Client: The target is a bacterial RNA-binding protein: MADAGHGLTHGPALRIDKFLWFTRLAKSRSIAQKVAEDGHIRVNGRRIERSHTPVRPGDLITFPHPGGVRVVRVIQLPGRRGPASEAQCCYEELKLGH

The starting binder is: SAEEEEAEIEALIRESVREYQAILAKYLREPGGSDSEERRIWLEVLKVDLEYLRERLEEVRARQ

This is the structural model for those sequences.
Amino acid sequence: MADAGHGLTHGPALRIDKFLWFTRLAKSRSIAQKVAEDGHIRVNGRRIERSHTPVRPGDLITFPHPGGVRVVRVIQLPGRRGPASEAQCCYEELKLGH
Amino acid sequence: SAEEEEAEIEALIRESVREYQAILAKYLREPGGSDSEERRIWLEVLKVDLEYLRERLEEVRARQ
């Protein structure tokens, strides 16, 4: 039986550094690149170390942010760094406990 | 399937606990070393990831 629980393995993808920057989850692409390269980001329960790691709709990203560690689910891939309202449509923030 | 999803989450949790224990052991052995802040960040991120994985496991088990 095919298992879709690891996120999508095919279809469109975006580099994680661009995803974080376009969605305003990182203030600059350089910051996103450094956080990824320092091994501070986990995707679908695994640490990643490359800023060009692909992410796809359905993927879970756990990462440090000012104010604490955040968990987001990718909803759709942005094509640009747009306004905050557009960025917020691209992910769902998940809160532990409720 | 729910059984396959449960097994995959359980495996991820086991792998993550082993990773956490290894990083923590280095952090405690070398407090204040040049990599200690980086290890602290890794531990904090991994702790949150584990909490989320445990919540997912409970949800999958409740559906069965």

Consultant: Every structure and outcome here reflects a computed view of the interface, not a laboratory measurement.

Client: Is the target predicted to be bound less tightly after the binder substitution E4L?

Consultant: No, about equally tightly. Neither glutamate nor leucine at this first-helix position keeps a steady hold on the target. The starting design remains our template.

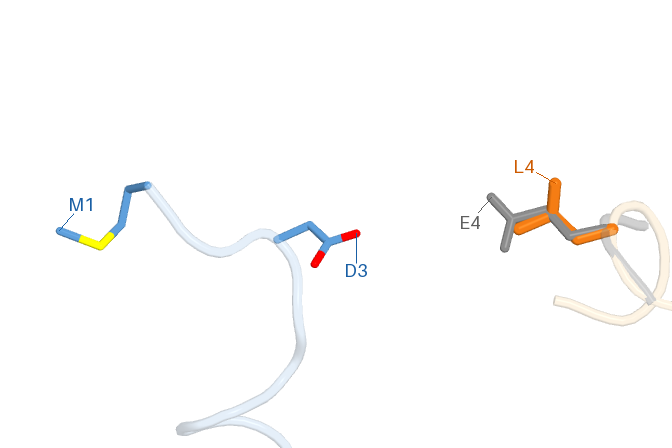
E4L with target M1 and D3, showing the old side chain in gray, the new in orange and target residues in blue. In every panel, a dashed line is a polar contact in that particular model; the text counts only contacts that most of the models share.

Client: I'm tempted to drop D49M. Would I miss a better predicted binder?

Consultant: No, drop it; predicted binding declines sharply. Binder D49, on the second helix, forms a salt bridge with target R42 and a hydrogen bond with target T62. Methionine can replace neither, which probably explains why the design has no reliable placement.

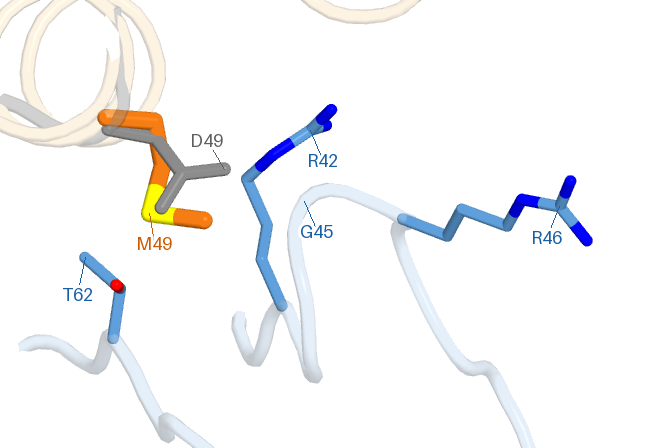
D49M overlaid on the template's pose, with target R42 and T62.

Client: Would E51Y be expected to bind less well than the template?

Consultant: No, comparable binding is predicted. Tyrosine keeps glutamate's contact with target L96 and adds G97, while binder E38 gains contact with target H40. However, binder E55 loses its hydrogen bond to the target's G97 backbone. These changes may cancel, and the template stands.

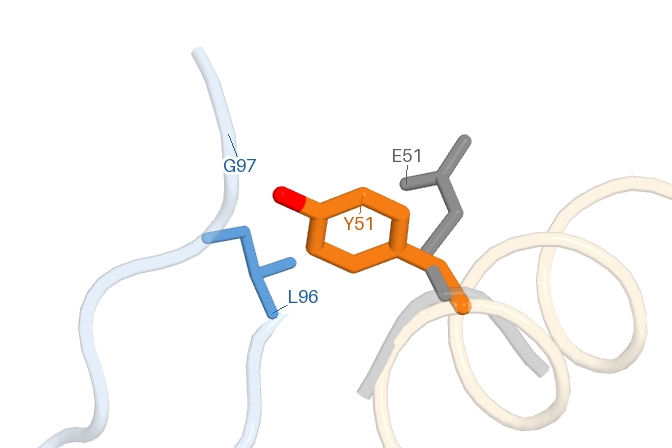
E51Y with target L96 and G97.

Client: What is the expected affinity change for L46R?

Consultant: A large decrease. Binder L46, on the second helix, rests against target R42. Arginine would put one positive charge beside another, a plausible reason why no convincing complex emerges.

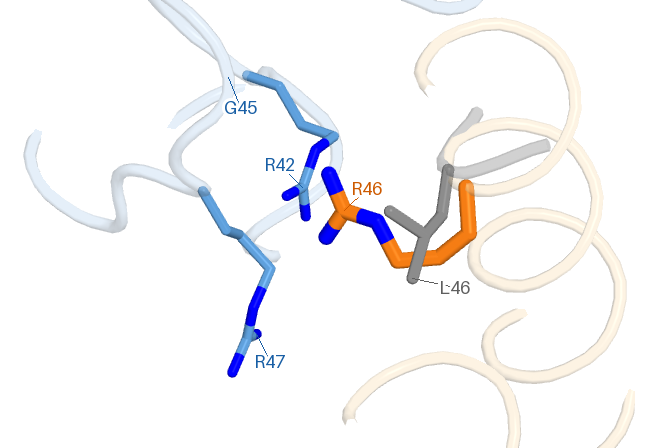
L46R overlaid on the template's pose, with target R42 and R47.

Client: Tell me if D49F compromises predicted binding.

Consultant: Yes, severely, leaving the binder's position uncertain. Phenylalanine, like methionine, is larger than aspartate and lacks the carboxylate that pairs with target R42 and T62. Together, the two designs suggest this site needs a compact, charged partner.

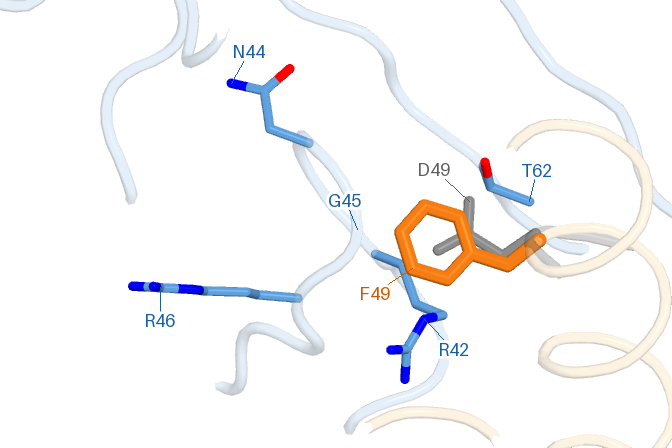
D49F overlaid on the template's pose, with target R42, N44 and T62.

Client: Will the modelled grip on the target be looser after E38R/L46Q?

Consultant: Yes, far looser, with no dependable pose. Binder E38 lies near the like-charged target D38, so arginine could in principle relieve repulsion. Glutamine at 46, though, replaces the leucine lying against target R42. Losing that leucine would also fit the L46R result, but neither substitution is isolated here.

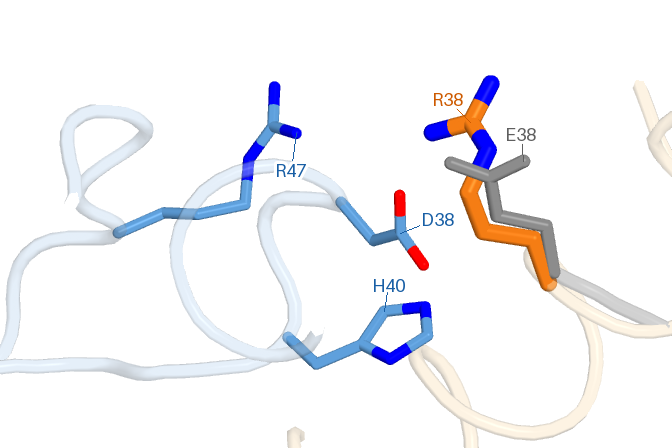
E38R overlaid on the template's pose, with target D38, H40 and R47.

Client: If I leave L12S/I41Y off the panel, do I miss a predicted improvement?

Consultant: No, predicted binding falls steeply. Binder L12, on the first helix, leans on target R46, while binder I41, on the second, fits against target H40 and P64. Serine may give up packing and tyrosine may crowd its neighbors, but the complex is too uncertain to say which matters.

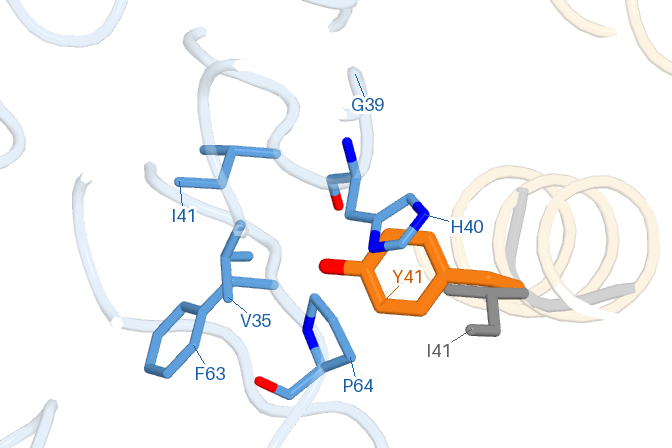
I41Y overlaid on the template's pose, with target H40, F63 and P64.

Client: Would weaker binding be expected from E8I/V48I than from the template?

Consultant: Yes, much weaker binding is predicted. Binder E8 has no lasting target contact, whereas binder V48 meets target V69. Isoleucine's extra carbon might overfill a snug site there, although the design has no trustworthy pose and E8I could contribute.

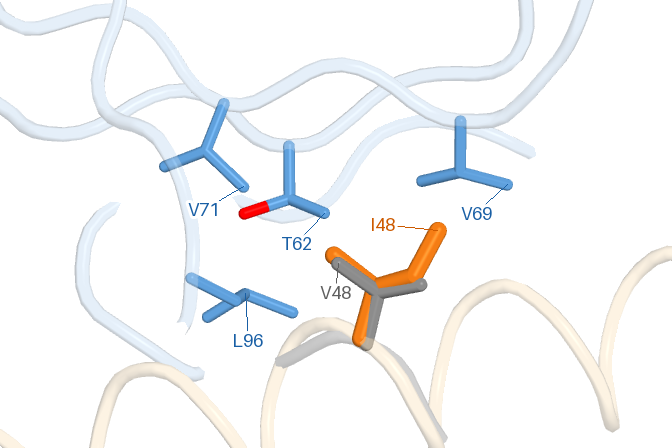
V48I overlaid on the template's pose, with target T62, V69 and V71.

Client: What affinity change is expected for E8Q?

Consultant: None to speak of. Glutamine, like glutamate, makes no consistent target contact from this first-helix position, so the charge seems dispensable. That doesn't establish whether isoleucine is tolerated there. The template is still the starting design.

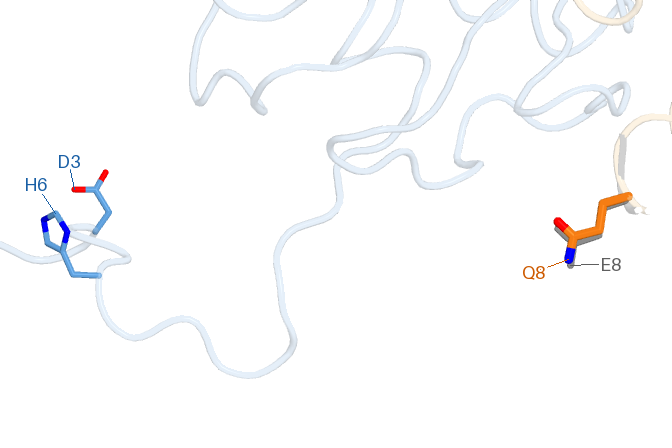
E8Q with target D3 and H6.

Client: Tell me if E44D compromises binding in the predictions.

Consultant: It doesn't; it strengthens predicted binding. This second-helix side chain loses one carbon and keeps its charge. Both versions only graze target V69, so the contacts don't explain the gain. E44D joins the template.

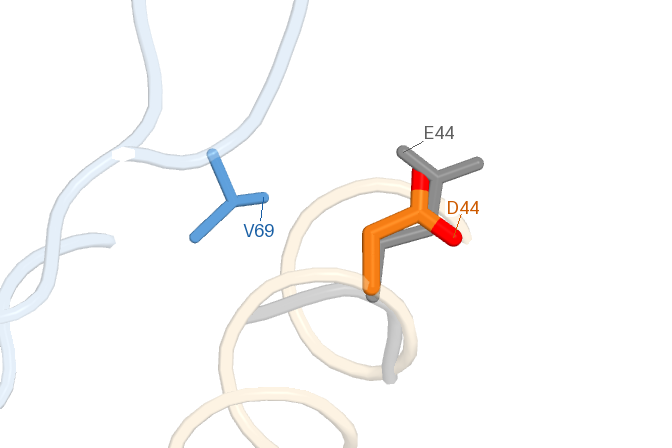
E44D with target V69.

Client: Is the target expected to be held less tightly after E19I/I41N?

Consultant: Yes, far less tightly, and the binder has no clear placement. Isoleucine cannot make the salt bridges from binder E19, on the first helix, to target R42 and R47. Asparagine puts a polar amide where binder I41 nestles against target H40 and P64. Either change could be responsible.

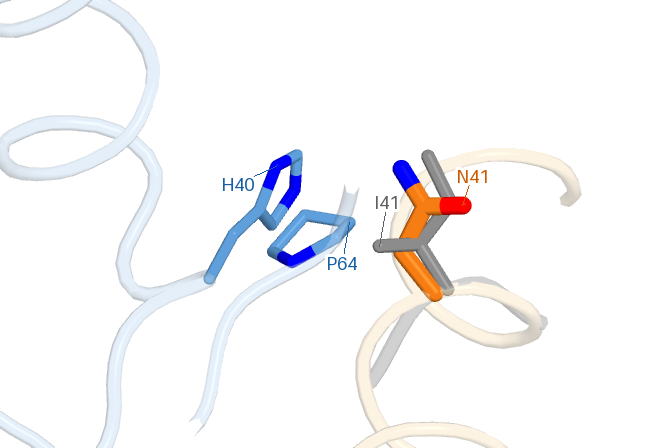
I41N overlaid on the template's pose, with target H40 and P64.

Client: I'm tempted to drop I23W/I41N. Would that discard a better predicted binder?

Consultant: No, modelled binding declines greatly, and the pose is unreliable. Binder I23, on the first helix, has no regular target partner, though bulky tryptophan could disturb the binder itself. Both designs containing I41N fare badly, which suggests, without proving, that nonpolar packing against target H40 and P64 matters.

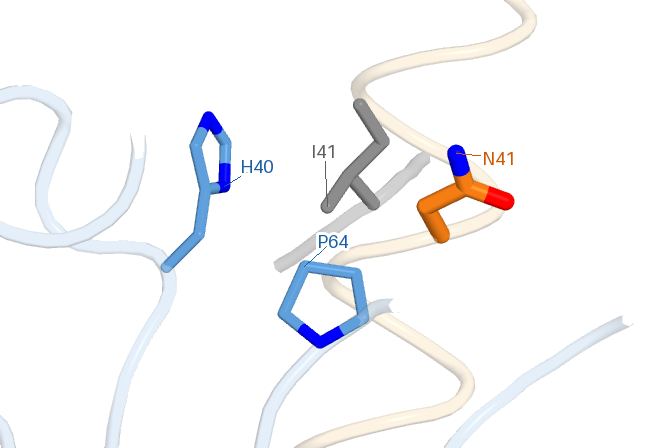
I41N with target H40 and P64.

Client: Would E51A be predicted to bind less well than the template?

Consultant: No, similar binding is expected. Alanine still touches target L96, as glutamate and tyrosine do, so this position appears undemanding about size and charge. The template keeps E51.

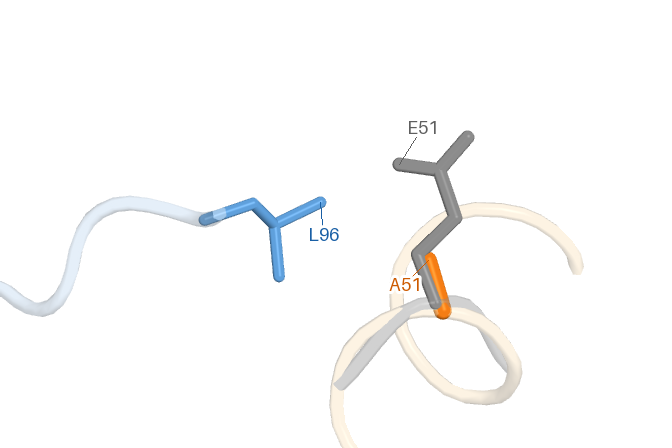
E51A with target L96.

Client: What is the expected affinity change for Y52V?

Consultant: A large increase. Binder Y52, on the second helix, lies against target L60, L94 and L96 and hydrogen-bonds to target R73. Valine keeps only L96 of these and adds target V71. Binder L53 also gains target G45, while binder E55 loses its packing against target L96. The smaller nonpolar side chain may let the helix settle better onto the target's strands. Y52V is carried forward.

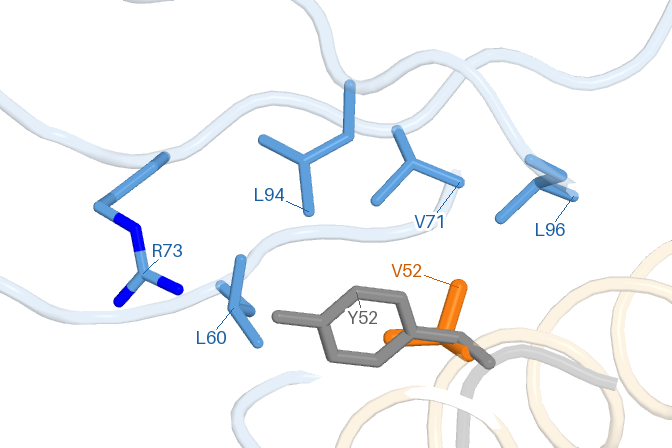
Y52V with target L60, V71, R73, L94 and L96.

Client: Tell me if W42Q/E55M compromises modelled binding.

Consultant: It doesn't; modelled binding improves. Binder W42 rests on target H40 and R47 and hydrogen-bonds to the target's D38 backbone, whereas glutamine merely brushes D38 and H40. Farther along the second helix, methionine at 55 trades a hydrogen bond to the target's G97 backbone for packing against target L94. That nonpolar contact may outweigh the losses, but neither substitution can be credited alone. Both enter the template.

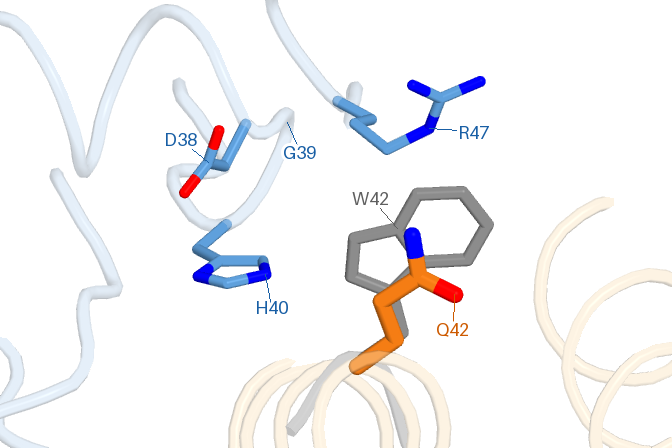
W42Q with target D38, H40 and R47.

Client: Is the target predicted to be bound less tightly after S36G?

Consultant: No, about equally tightly. Neither serine nor glycine engages the target from this second-helix position, and the template keeps S36.

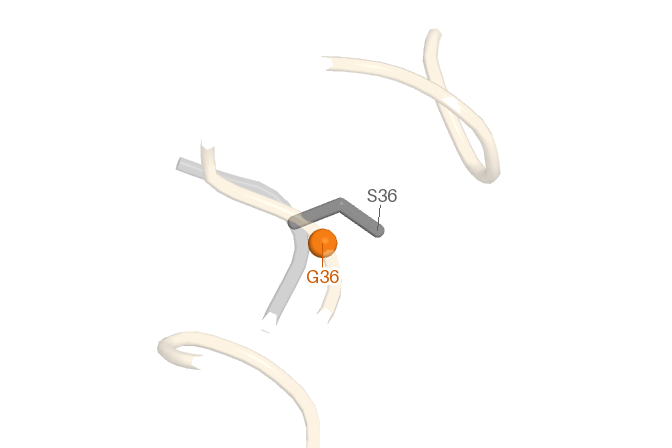
S36G, with no target residue close enough to be drawn.

Client: Which design is best overall?

Consultant: The one carrying W42Q/E44D/Y52V/E55M, with a confidently modelled interface and far better predicted binding than the start: SAEEEEAEIEALIRESVREYQAILAKYLREPGGSDSEERRIQLDVLKVDLEVLRMRLEEVRARQ

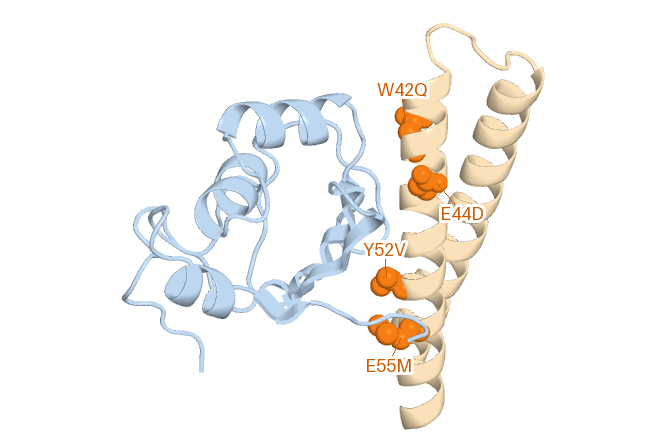
The final complex, with the target in pale blue, the binder in pale orange and side chains differing from the start as orange spheres.

Client: What does this target want from a binder?

Consultant: The predictions favor acidic side chains facing its arginines: binder D49 at target R42 and T62, E19 at target R42 and R47, and E15 at target R46. They also favor an aliphatic face on the binder's second helix: I41 against target H40 and P64, V45 and V48 against target T62 and V69, and L46 against target R42. On the first helix, L12 covers target G45 and R46. Among these binder positions, single substitutions support D49 and L46; the others rest on paired substitutions or contacts alone.

Toward the binder's C-terminus, the predictions favor compact valine over tyrosine at 52, facing target V71 and L96, and methionine at 55 against target L94 when accompanied by binder Q42. They prefer aspartate at binder position 44 for unclear reasons. They argue against large nonpolar residues at 49 and positive charge at 46 and, more tentatively, against polar or bulky replacements at 41 and extra bulk at 48.